A tryptophan, set in an arginine-rich loop, was the most distinctive residue of this site on a peptidase S26 domain-containing protein from Actinomycetota. The binder was a nanobody, numbered here sequentially along its chain.

Target sequence: MASRAVGPRLEWVVRRLVVEGASMAPTYPPGERLTALRPWRRVREGDVVVVRDPRDPERWLLKRCVARRARWIEVRGDNEAASTDSRDFGPLDVADVAYVVPRPRPAPVAGPAALHGG

Starting nanobody: QVQLQESGGGLVQAGGSLRLSCKASGIKFEENLTTWYRQAPGKERELVALIAPDGGTLTVDSVKGRFTISRDNVQNTVYLEMNNLKPEDTAVYYCNAISFDDDESYWGQGTQVTVSS

The two are predicted to dock like this:
């Protein structure tokens, strides 16, 4: 759903955000400040995007685009254990991407085996 | 120390052209977000154009087709090429950089552009 735009103002194009939750940790830990832009180019694999949660439109999600097929993208949190993402709600329409981080940090490489269940 | 220095402003007749430059030290434009803003008397500062680290650009509709942002990575300089200038383009033009390394925003001092009819 397209938002109603009033005109080209700074706050409509460039957003300063504070990360909530752990789904992008350690890449973007909770409390991290970041700058994101309205999409200025085609969203592609590796981009970090800001989207509305398709299950709760009042929530914003910060996730990584891990695949794109035509207008559809799959998103995942870098922190698999803490992320609700396309594995839970399916692909998203790229037109619903509100913001893109212009210099995304690389996803962490797989580390030593993590403890499961504690 | 991050410093941004704009140049290239001046007085020009309507329909004319100017090229603004923003040269940086202490920050690489190639790795960060660079934006041109402008502020006319009595108005709020507004975005004009930006260039992302990957070289992609965004230009606002009011100047699209007339203004072009570009970057020279060797000279560490961002340009705003302004063509077919109109009196409503009269403003102080500011270069801004957002550093993703230290999460800070840096501003130049501004350069005046005056377009006479």
């Amino acid at each position: 759903m397209a938002s109603r735009a009033v005109g080209p103002r700074l706050e409509w194009v460039v957003r300063r955000l504070v990360v909530e939750g752990a789904s992008m940790a350690p890449t973007y830990p909770p409390g991290e400040r970041l700058t994101a832009l309205r999409p200025w180019r085609r969203v592609r694999e590796g981009d970090v995007v800001v989207v509305r949660d398709p299950r709760d439109p009042e929530r914003w999600l910060l996730k990584r685009c891990v695949a794109r097929r035509a207008r559809w993208i799959e998103v995942r949190g870098d922190n698999e254990a803490a992320s609700t993402d396309s594995r839970d709600f399916g692909p998203l329409d790229v037109a619903d991407v509100a913001y893109v981080v212009p210099r995304p940090r690389p996803a962490p490489v797989a580390g030593p085996a993590a403890l499961h269940g504690g | 120390q991050v410093q941004l220095q704009e140049s290239g402003g001046g007085l020009v007749q309507a329909g004319g052209s100017l090229r603004l430059s923003c040269k940086a030290s202490g920050i690489k434009f190639e790795e960060n977000l660079t934006t041109w803003y402008r502020q006319a008397p009595g108005k709020e500062r507004e975005l004009v154009a930006l260039i992302a680290p990957d070289g992609g650009t965004l230009t606002v509709d009011s100047v699209k087709g007339r203004f072009t942002i570009s970057r020279d990575n060797v000279q560490n300089t961002v340009y705003l090429e302004m063509n077919n200038l109109k009196p409503e383009d009269t403003a102080v033009y500011y270069c801004n950089a957002i550093s993703f390394d230290d999460d800070e925003s840096y501003w130049g001092q501004g350069t005046q552009v005056t377009v006479s009819s």

All structures and outcomes were computed, and none was measured. In the starting model, the binder's CDR2 lay against that tryptophan, W40, while CDR3 reached the target's R16, R33, T35, P102 and R103.

For binding to the target, D54N/L58P/D103S was predicted to be detrimental. The binder's D54 had formed salt bridges with target R41 and R44, L58 had rested on W40, and D103 had paired with R16 and R33. The mutant could not be placed reliably. Removing acids from a basic surface was a plausible cause, but the proline could also have distorted CDR2.

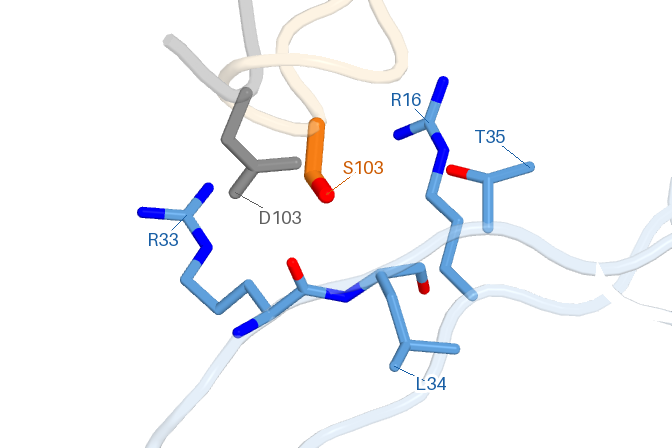
D103S near target R16, R33, L34 and T35, with the old side chain gray, the new one orange and target residues blue. Dashes in these pictures mark polar contacts in a single prediction; the description keeps to bonds found in a majority of the models.

Next, D54Q was examined alone, and modelled binding was diminished by it. Again no dependable pose emerged. Glutamine could not replace the salt bridges to target R41 and R44, which suggested that this CDR2 position needed its charge.

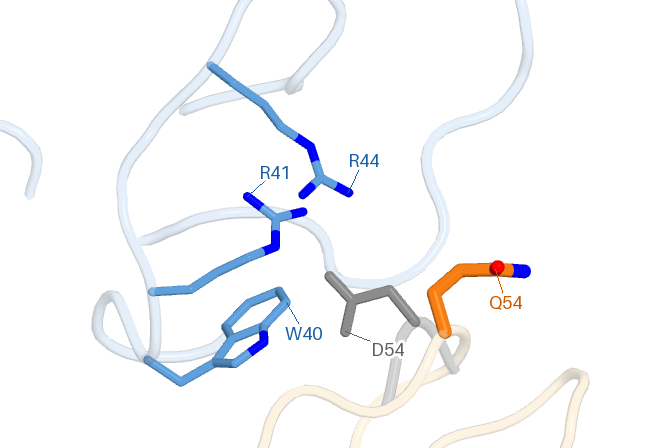
D54Q, laid onto the earlier design's pose, near target W40, R41 and R44.

On this prediction, E31A/L33D/L50S would make binding weaker. The backbone of the binder's E31 had hydrogen-bonded to target R103, and both leucines had covered target L37. The mutant's placement was uncertain. Polar side chains probably suited that hydrophobic patch poorly, though the substitutions were not separated.

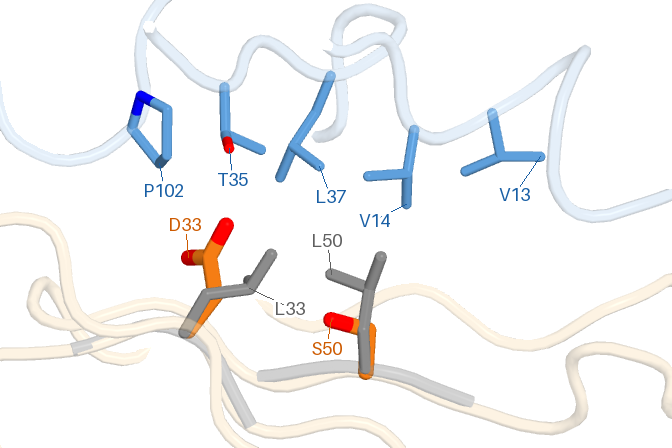
L33D and L50S, laid onto the earlier design's pose, near target V13, V14, T35, L37 and P102.

As a result of F100L, a great deal of predicted affinity was gained. In CDR3, phenylalanine had packed against target T35, P102 and R103, and leucine kept P102 and R103. The binder's D103 now reached target L34 and its E104 paired with R33, although D54 lost R44. The smaller side chain may have let the loop settle against the target strand. This mutant became the running best.

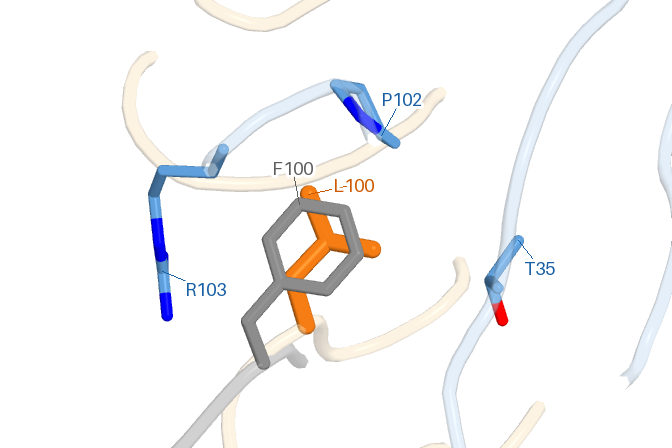
F100L beside target T35, P102 and R103.

What A52F produced in the model was much weaker binding. The CDR2 alanine had sat directly against target W40, and with phenylalanine there was no trustworthy pose. The space probably fitted a methyl group but not a ring.

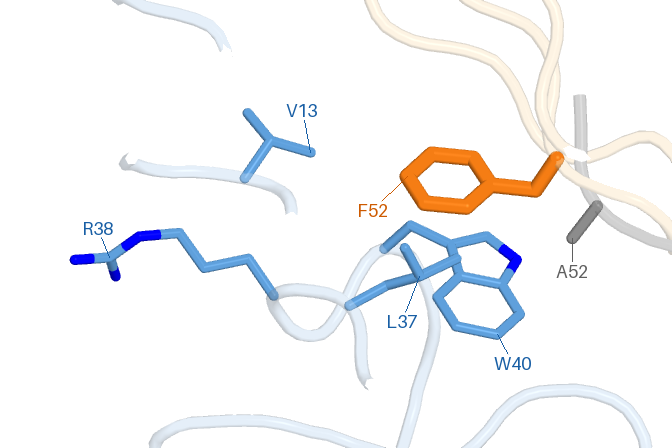
A52F beside target V13, L37, R38 and W40.

G56W was predicted to be strongly detrimental to binding. This CDR2 glycine had only grazed target W40, and the mutant could not be positioned with confidence. The indole may have crowded the site, or the turn may have needed glycine's backbone freedom.

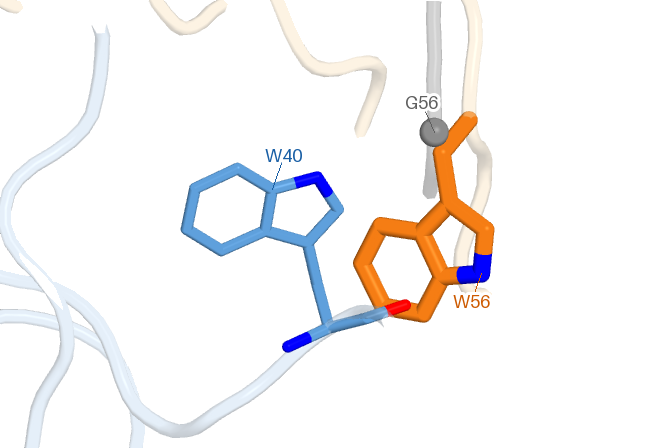
G56W beside target W40.

When S105E was examined, computed binding was enhanced. The CDR3 serine had made no consistent contact, whereas the longer, acidic glutamate formed a salt bridge with target R16. The binder's I98 also came to lie against that arginine. The new charge pair likely accounted for the gain, and the mutant became the running best.

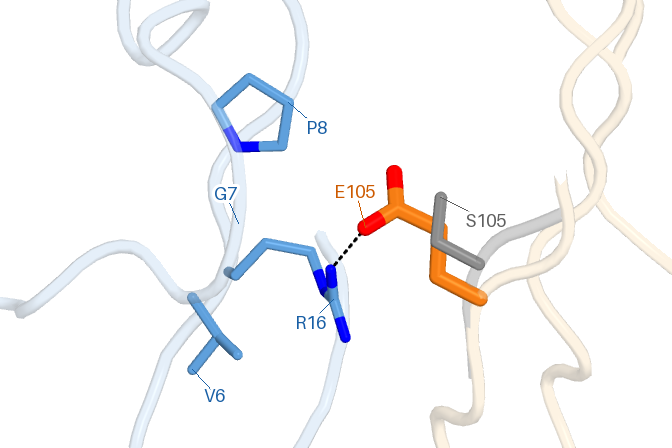
S105E with target V6, G7, P8 and R16.

By prediction, L33I/P53D/D103Q would make binding stronger. In CDR1, I33 kept target L37 and added P102, while position 53 in CDR2 still only brushed P102 and R103. The binder's Q103 gave up the salt bridge to R16 but retained its backbone hydrogen bond there, its packing on R33 and L34, and its hydrogen bonds to T35. A backbone hydrogen bond to target R103 passed from the binder's E31 to L100. With E105 already pairing with R16, the charge at binder position 103 may have been dispensable. No substitution could be credited alone, and all three were carried into the running best.

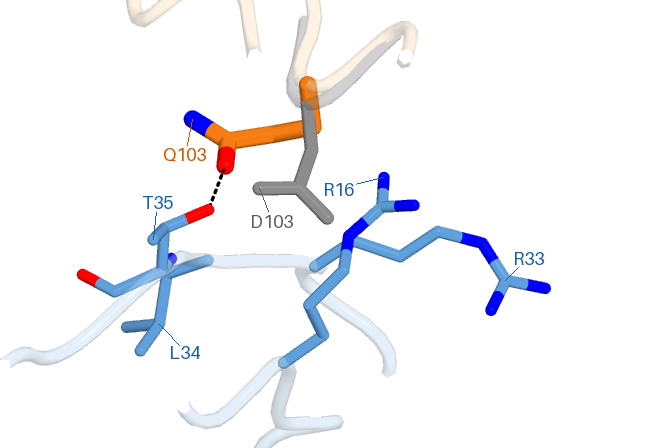
D103Q with target R16, R33, L34 and T35.

With E31L, predicted affinity was neither appreciably gained nor lost. The CDR1 glutamate had only skimmed target R103. Leucine's backbone hydrogen-bonded to that arginine, but the binder's L100 lost its equivalent bond, apparently an even exchange. The running best stood.

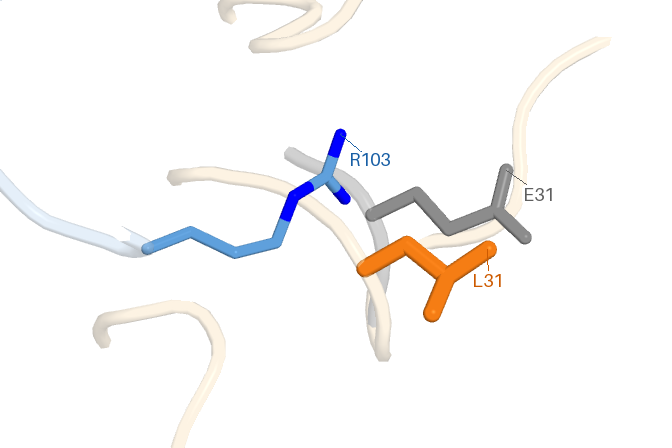
E31L beside target R103.

What E31Q produced was essentially unaltered binding in the model. Glutamine made the same marginal contact with target R103 as glutamate. Together with the leucine result, this suggested that the side chain mattered little, and E31 stayed.

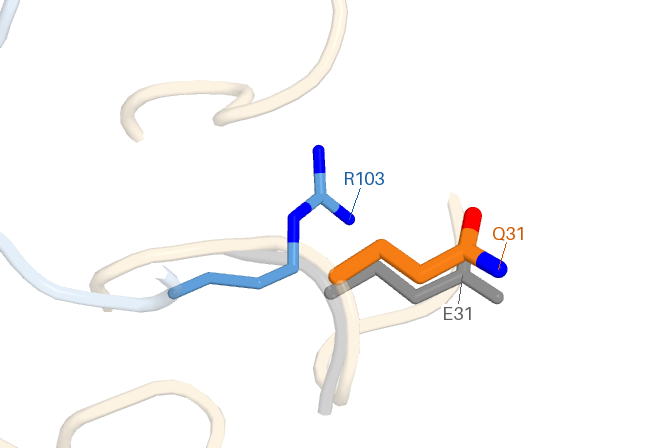
E31Q beside target R103.

For modelled binding, G56S/T57P/E104L was detrimental. In CDR2, serine remained at the edge of target W40, while proline lost threonine's faint contact with it. In CDR3, L104 lost glutamate's light touch on target R16. The binder's D54 also stopped packing on W40, and L58 on R38. These losses hinted at a disturbed CDR2, without identifying the substitution responsible.

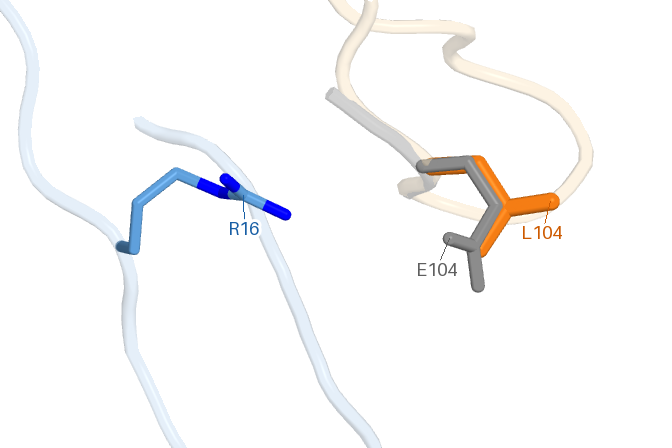
E104L near target R16.

G56L was then examined, and predicted binding was diminished by it. Leucine packed against target W40 and R41, where glycine had hardly made contact, but the binder's L58 came away from R38. The added contact seemed to come at the expense of the loop's fit.

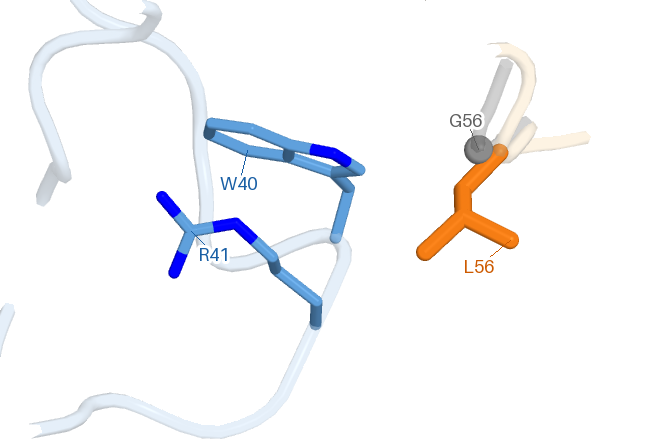
G56L beside target W40 and R41.

According to the prediction, G56Y would make binding far weaker. Tyrosine lay on target W40, and the binder's D53 and L100 picked up target R103 and T35, respectively. However, I33 lost P102, L50 lost L37, and A52 lost W40. The ring appeared to shift the binder off its hydrophobic contacts. Every replacement of G56 had fared worse, the aromatic ones most of all.

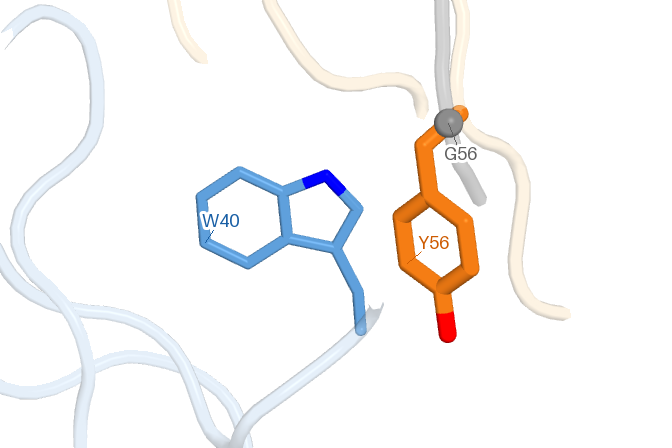
G56Y beside target W40.

As a result of Q103V, much predicted affinity was lost. Valine preserved the backbone hydrogen bond to target R16 and the packing on R33 and L34. Having no polar side-chain atoms, it lost the hydrogen bonds to T35 and its backbone. Both aspartate and glutamine had made these, so they probably helped anchor CDR3.

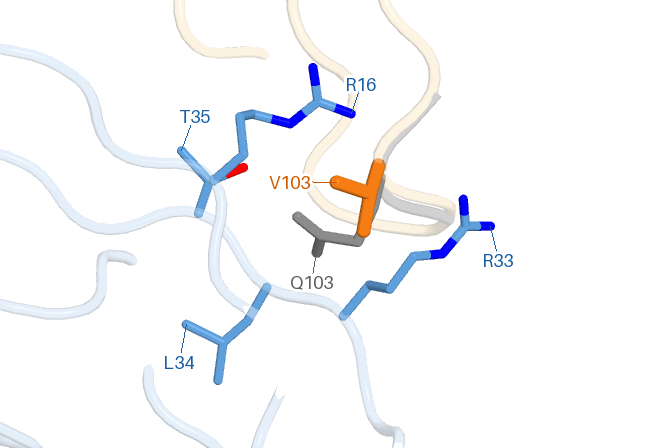
Q103V with target R16, R33, L34 and T35.

What L100G produced was far weaker computed binding. Leucine had packed on target P102 and R103 and hydrogen-bonded to R103 through its backbone, whereas glycine scarcely met P102. The binder's D101 lost its salt bridge to R103, and I98 and Q103 lost their contacts with R16. New contacts from D53 to R103 and from L58 to V13 did not compensate. A medium-sized side chain seemed to support the whole CDR3 loop, since phenylalanine had also done much worse than leucine.

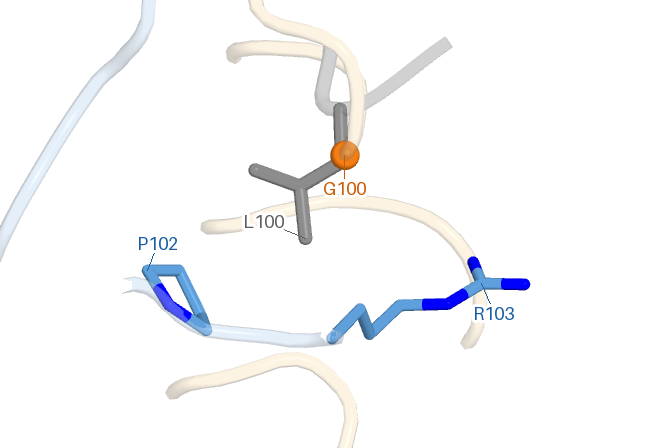
L100G beside target P102 and R103.

Q103K was predicted to be detrimental to binding. Lysine kept the backbone hydrogen bond to target R16 and the packing on R33, and added a salt bridge to target E32 and a hydrogen bond to the R33 backbone. It abandoned L34 and T35, however, and brought a positive charge close to target R105. As with valine, losing T35 was a likely cause, perhaps compounded here by repulsion.

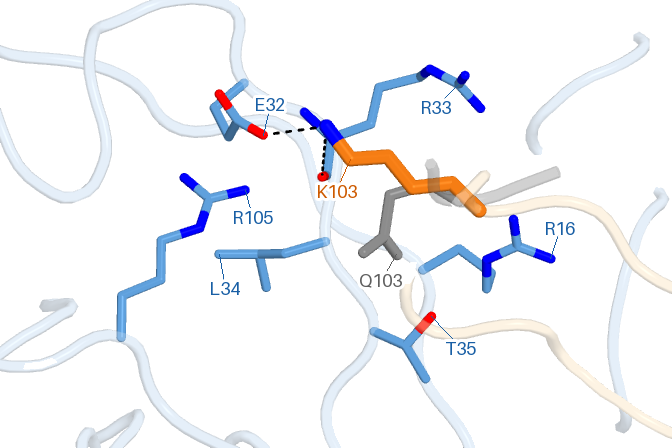
Q103K with target R16, E32, R33, L34, T35 and R105.

The best design overall carried L33I/P53D/F100L/D103Q/S105E. Its interface was modelled with confidence, and its predicted binding was far better than that of the starting nanobody.

Final nanobody: QVQLQESGGGLVQAGGSLRLSCKASGIKFEENITTWYRQAPGKERELVALIADDGGTLTVDSVKGRFTISRDNVQNTVYLEMNNLKPEDTAVYYCNAISLDDQEEYWGQGTQVTVSS

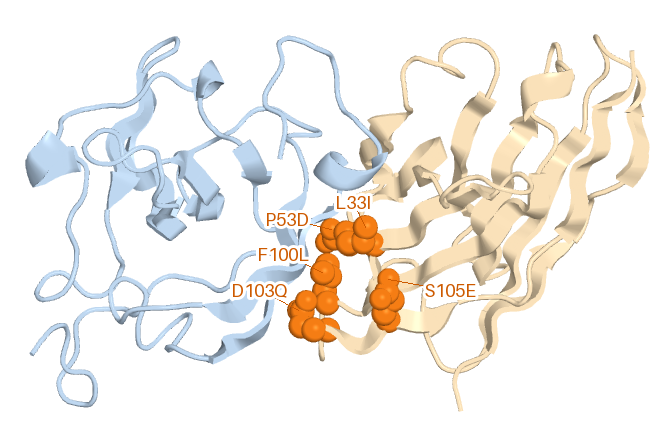
The final complex, with the target pale blue, the binder pale orange and the side chains that differ from the start as orange spheres.

The predictions favored a binder that covered the target's hydrophobic patches with aliphatic side chains and met its arginines with acids. The binder's I33, L47 and L50 covered target V13, L37 and P102, while A52 and L58 lay against W40. Binder position 100 did best with leucine against P102 and R103, and position 103 with a polar side chain able to hydrogen-bond to T35, such as glutamine. The binder's D54, D101 and E105 paired with target R41, R103 and R16, respectively, while position 31 tolerated change. The models argued against a ring at binder position 52, replacing G56, neutralizing D54, glycine or phenylalanine at 100, and valine or lysine at 103. Less certainly, they also disfavored polar residues facing target L37.